# Side-chain choices in a minibinder for FabZ

The target is 3-hydroxyacyl-[acyl-carrier-protein] dehydratase FabZ from Enterobacterales.

Target sequence: MNNKNCCITDINEILYTLPHRYPFILVDKVIAFKKFKFLDAIKNISINEPYFQGHFPKTPIYPGVLLLESMIQTTNILLYKSINQKNIKNKEICYLTGIDNARFKKPAFPGDQIIINSIIEKKKKCFIRFYSIAKINNKIICQAKITCMRVFKKKF

Starting binder sequence: GRKEDRRQARKLTREARREFRELLKGVRTAAARRQAKRVKRAMRRARAKLKAPFFEFMKAYHQLLVQMHRLAKLHQ

The predicted pose of the binder on its target:
Amino acid sequence: MNNKNCCITDINEILYTLPHRYPFILVDKVIAFKKFKFLDAIKNISINEPYFQGHFPKTPIYPGVLLLESMIQTTNILLYKSINQKNIKNKEICYLTGIDNARFKKPAFPGDQIIINSIIEKKKKCFIRFYSIAKINNKIICQAKITCMRVFKKKF
Amino acid sequence: GRKEDRRQARKLTREARREFRELLKGVRTAAARRQAKRVKRAMRRARAKLKAPFFEFMKAYHQLLVQMHRLAKLHQ
Repeated sequence: MNNKNCCITDINEILYTLPHRYPFILVDKVIAFKKFKFLDAIKNISINEPYFQGHFPKTPIYPGVLLLESMIQTTNILLYKSINQKNIKNKEICYLTGIDNARFKKPAFPGDQIIINSIIEKKKKCFIRFYSIAKINNKIICQAKITCMRVFKKKF
Repeated sequence: GRKEDRRQARKLTREARREFRELLKGVRTAAARRQAKRVKRAMRRARAKLKAPFFEFMKAYHQLLVQMHRLAKLHQ
């Protein structure tokens, strides 16, 4: 373990890569990455997250839509790391165009560590289809196909 | 649909097999040989899932990519 590369990208690099901020930054670290192939990330679920105030007052359950959002953000990191080595001025945007075959198999609770595998399934011109799998203790809790379009942000 | 998914799974497998063949050219140590055996096993498991539900194939394919990445790191 030690310096076994348990973290390839820490939260500071994630914040540099993604525009999302508290309370909507939903990826804690990257633990594996292969350019244009896959990225593995961690989302830790804490009782301190604001969403548990409303979801649900007596029964904290991580919202499925936020788990899906965490999977989408992981996919964004995979794309941005694969195409943006150090140039942040001319950012490409991962414009979400579709989510297909989403399945929520098991709930997540405070204290869970979610491992998210984001895998490039297919590339066609400006469209990229990703397959995303979320796991707790190596058991799949959610999966989805995520399609995005690569778009260069115009200057204004 | 199912037919497109099966076609994509075959394509991903062929691409991975080509990459593995290139990685094998650099295998020089006992550690690399052991890791190459792990890749071969992962490849067999992914191929066994070609007709399975697509998410089962993609889970096996991800493991194949991870094992190939580990092999590639042993060349450095």

Every gain, loss or lack of change described here is estimated by computation rather than measured, as is every structure.

## The middle and end of helix 3

The first mutant carries A72E in binder helix 3, and the predicted effect is strongly positive. Alanine has no lasting contact with the target, whereas the longer, negatively charged glutamate forms a salt bridge with target K34. Nearby, binder H69 gains a hydrogen bond to the backbone of target F33, which suggests that the charge pair helps seat this end of the helix. The mutant becomes the parent sequence, the basis for further mutations and comparisons.

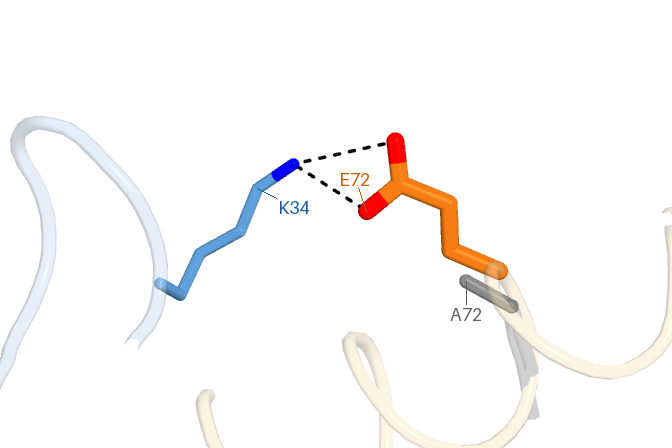
A72E beside target K34, with the old side chain in gray, the new one in orange and the target's residues in blue. Dashes in these pictures mark polar contacts in a single prediction; some don't hold up in repeat predictions, and the text doesn't count them.

The double mutation M58G and K59V is computed to be unfavorable. Binder M58 rests against target I119 and Y131, and binder K59 hydrogen-bonds to the backbone of target N138; their replacements only graze the surface. Lost packing, the lost bond and glycine's tendency to loosen helices may all contribute, but their effects cannot be separated. Neither mutation is kept.

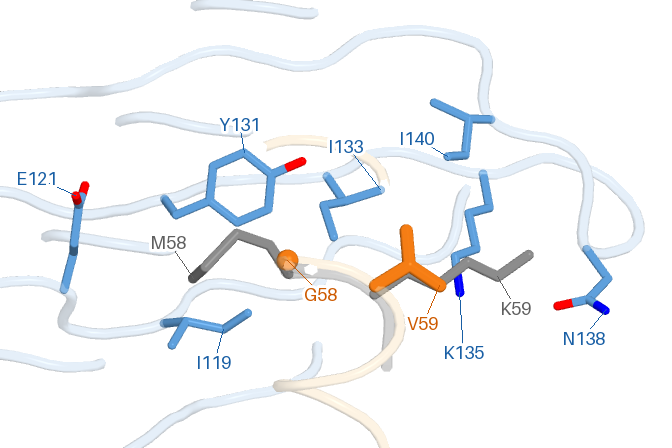
M58G and K59V with nearby target residues, including I119, Y131, I133, N138 and I140.

V66D has a large negative predicted effect and is set aside. Valine offers a nonpolar surface to the ring of target F38. Aspartate gives up that contact and brings a negative charge close to target D40, so repulsion probably compounds the loss of packing.

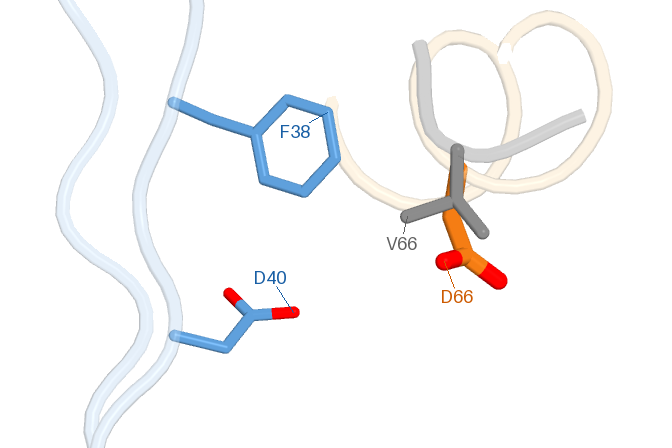
V66D beside target F38 and D40.

## Helix 1 at target E121

L12R is computed to be strongly unfavorable. Like leucine, arginine lies against target E121, and it adds a hydrogen bond to that residue's backbone. However, binder Q8 loses its own bond to the same backbone, and binder F54 loses contact with E121. The new interaction appears to come at the expense of its neighbors, and the parent sequence retains leucine.

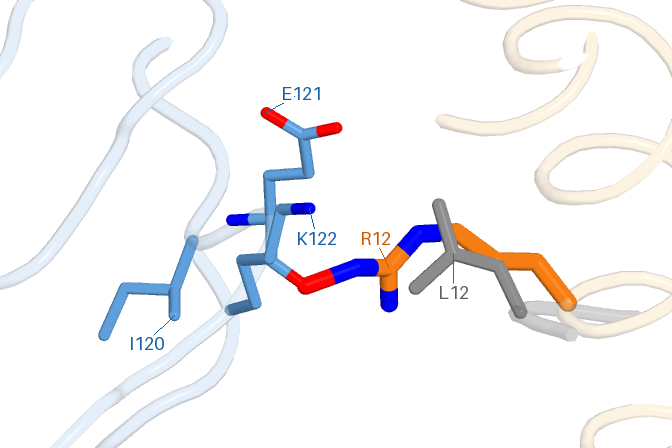
L12R with target I120, E121 and K122.

## Helix 3 across the target's strands

For F55V together with H75Q, the predicted effect is positive. In the parent sequence, F55 contacts target I140 and Q143; the smaller valine meets target Y131, I133 and Q143, perhaps fitting more easily against the strands. Binder position 75 makes no persistent target contact as either histidine or glutamine. The contact changes are thus at position 55, although neither mutation can be credited alone. Both enter the parent sequence.

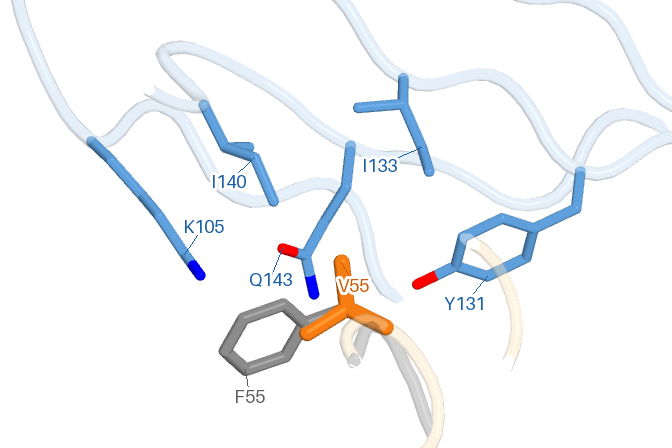
F55V among target K105, Y131, I133, I140 and Q143.

Shortening the same side chain with V55A is computed to be essentially neutral. Alanine still reaches target Y131 and Q143 but loses valine's contact with target I133, implying that this particular contact adds little. The parent sequence keeps V55.

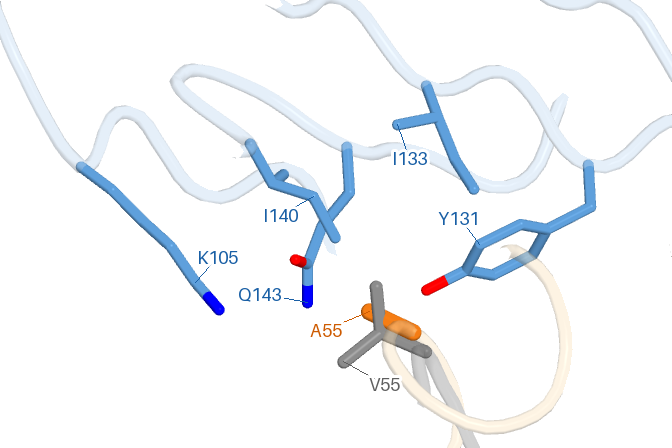
V55A among target K105, Y131, I133, I140 and Q143.

The predicted effect of H62R is negative. Binder H62 nestles among target F38, D40, N117 and I119 and hydrogen-bonds to D40. Arginine forms a salt bridge with D40 but no longer lies against F38, and binder H69 loses its bond to the target backbone. A charge pair apparently does not make up for the fit of the compact ring, so histidine stays.

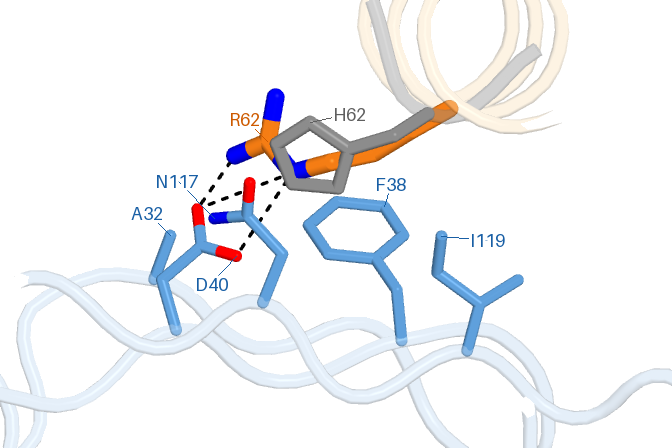
H62R with target A32, F38, D40, N117 and I119.

V66F is computed to be highly unfavorable and is not carried forward. The mutant cannot be placed reliably on the target, so it offers no new contacts to interpret. One possibility is that the space valine occupies beside target F38 is too tight for an aromatic ring.

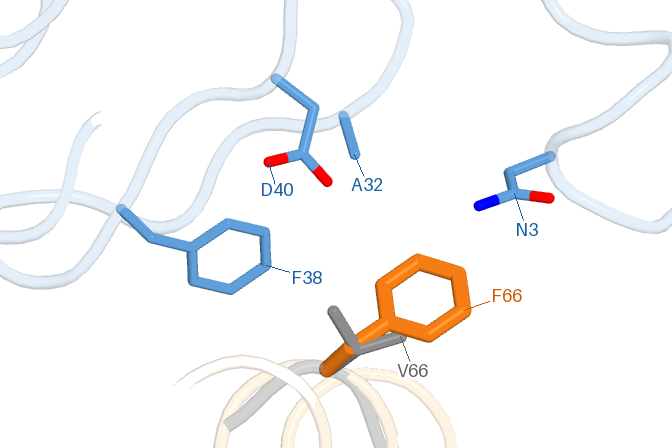
V66F, superimposed on the pose of the parent sequence, near target N3, A32, F38 and D40.

With M58F, the predicted effect is strongly negative. Phenylalanine preserves methionine's contacts with target I119 and Y131 and also reaches target N117 and I133. Around it, however, binder F54 parts from target K145, binder V55 from target Y131, and binder H62 from target I119. The rigid ring may displace neighbors that flexible methionine accommodates, and M58 is retained.

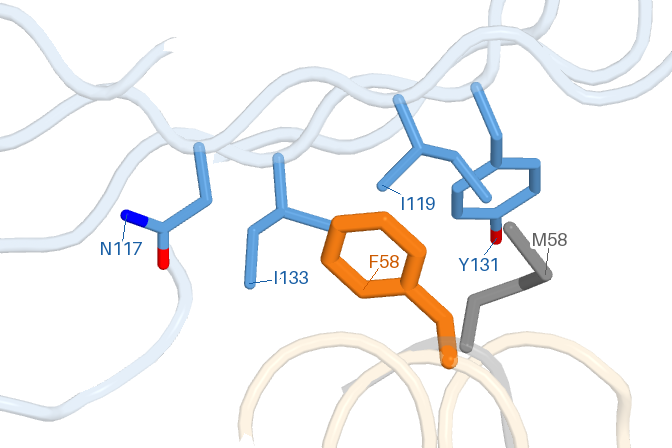
M58F against target N117, I119, Y131 and I133.

## Polar contacts of helices 1 and 3

Combining E4Y and L12A gives a large negative predicted effect. In the parent sequence, E4 forms salt bridges with target K122 and R129, while L12 leans on target E121. Tyrosine lacks the charge and alanine the reach, so either could be responsible, but the mutant's placement is too uncertain to show what happens. Both mutations are dropped.

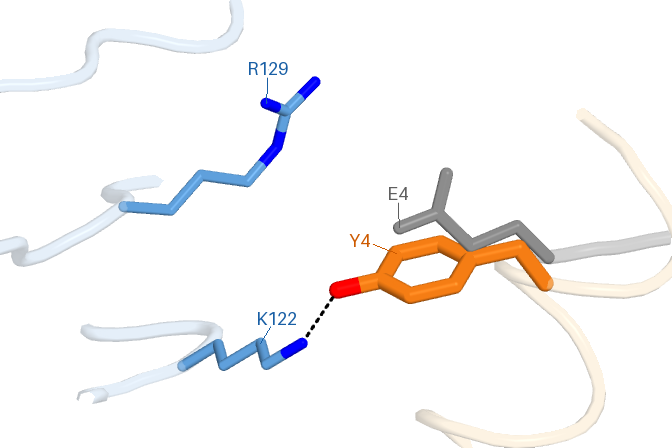
E4Y near target K122 and R129.

H62Y is computed to be strongly unfavorable, leaving the parent sequence unchanged. Tyrosine keeps histidine's packing against target F38, D40, N117 and I119, and hydrogen-bonds to N117 as well as D40. These contacts do not explain the result, though the larger ring may be harder to accommodate.

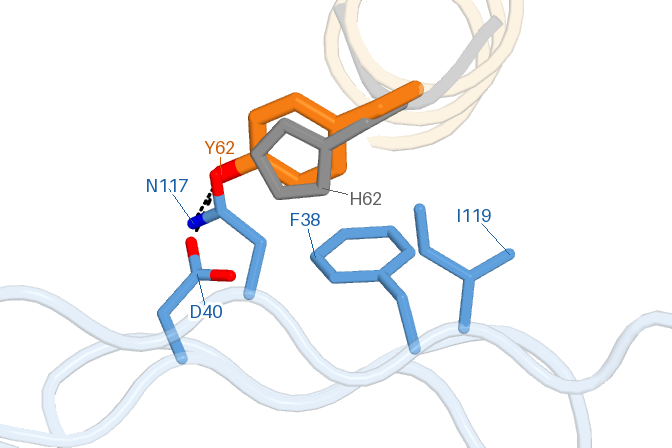
H62Y among target F38, D40, N117 and I119.

The K59N mutant has a positive predicted effect. In the current parent sequence, lysine lies against target I140. Asparagine maintains that contact and adds a hydrogen bond to target K135. A neutral amide plausibly suits the neighborhood of this target lysine better than another positive charge does. K59N joins the parent sequence.

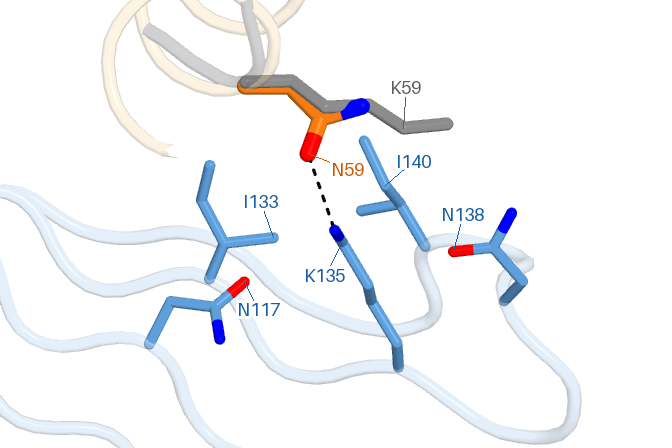
K59N with target N117, I133, K135, N138 and I140.

For D5G, the predicted effect is strongly negative. Binder D5 sits near the like-charged target E121 but also forms a salt bridge with target K145, whereas glycine makes no stable contact. The bridge probably outweighs the repulsion, and glycine may also weaken helix 1. Aspartate remains in place.

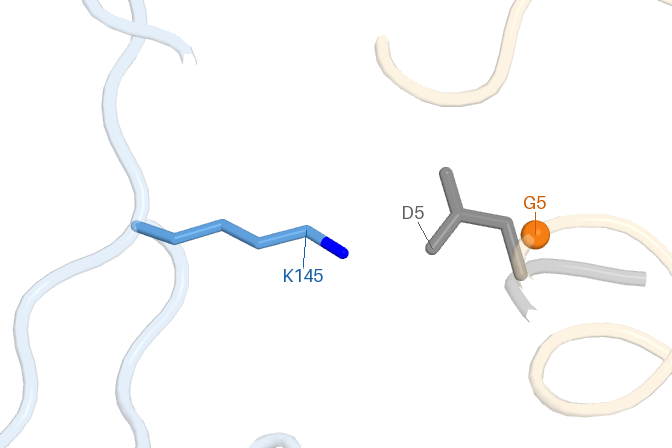
D5G beside target K145.

## The binder rings around target I119

Y61F is computed to be unfavorable and is not adopted. The mutation removes only a hydroxyl group, and either ring rests on target I119. Elsewhere, binder L65 loses contact with target K37, which could reflect a small shift of the helix, but no contact reveals a direct role for the hydroxyl.

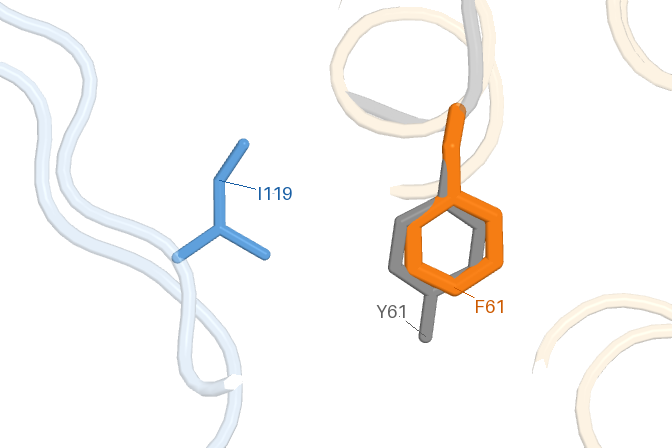
Y61F next to target I119.

The predicted effect of Y61W is also negative. Despite its size, tryptophan only brushes target I119, where tyrosine sits closely, and a new contact between binder V55 and target I140 does not appear to compensate. Shape seems to matter more here than nonpolar area, and Y61 stays.

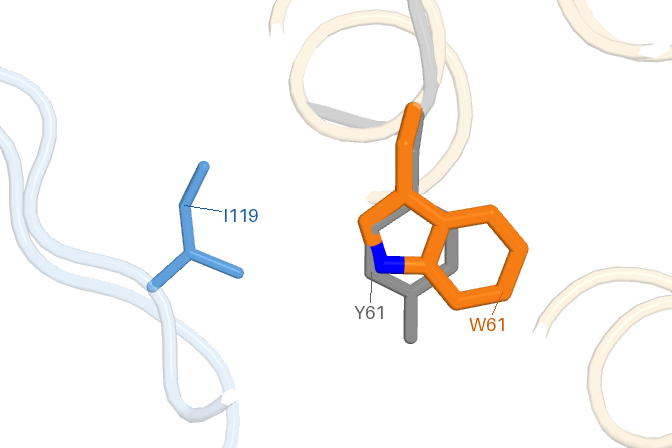
Y61W next to target I119.

H62F is computed to be highly unfavorable and is not kept. Phenylalanine touches the same target residues as histidine but cannot make the hydrogen bonds to target D40 and N117 present in the parent sequence. Binder L65 also separates from target K37. Since arginine and tyrosine offer polar groups and still fall short, the site probably favors histidine's combination of small ring and hydrogen bonding.

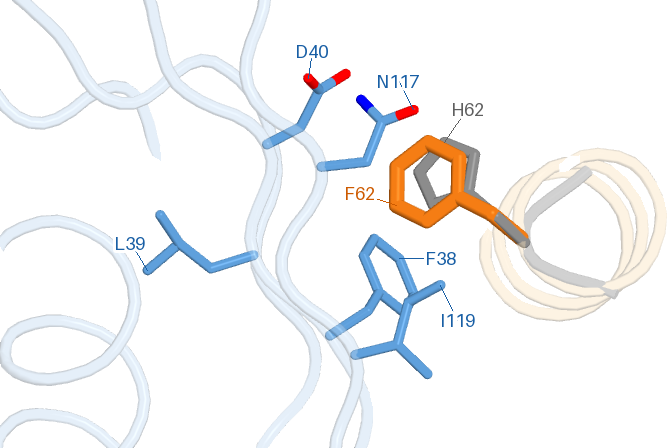
H62F among target F38, L39, D40, N117 and I119.

## The interface as a whole

The best design in the series carries F55V, K59N, A72E and H75Q. It is computed to be far more favorable than the starting binder, and its interface is modelled with confidence.

Final binder sequence: GRKEDRRQARKLTREARREFRELLKGVRTAAARRQAKRVKRAMRRARAKLKAPFVEFMNAYHQLLVQMHRLEKLQQ

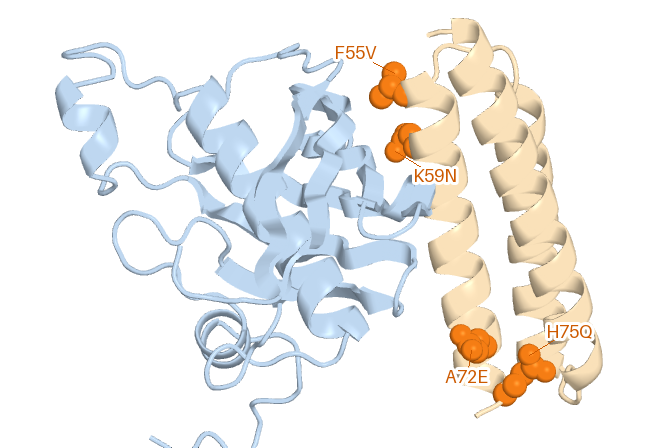
The final complex, with the target in pale blue, the binder in pale orange and side chains that differ from the start as orange spheres.

The predictions favor a binder whose helix 3 fits closely over target F38, I119 and Y131. That means flexible methionine at binder position 58, tyrosine at 61, histidine at 62 and compact, nonpolar valine at 66. At position 55, valine and alanine serve about equally well.

Around this center, they favor partners for the target's basic side chains: binder E72 for target K34, binder N59 for target K135, and binder D5 for target K145. Binder E4 pairs with target R129, although its contribution is not tested alone. Leucine is preferred at binder position 12, where it leaves Q8 bonded to the backbone of target E121.

The predictions argue against an acid at binder position 66 beside target D40, bulkier rings at 58, 61, 62 or 66, arginine at 12 or 62, and glycine in place of a helical side chain that contacts the target. An added contact is no guarantee of a predicted gain, especially when neighboring residues lose theirs.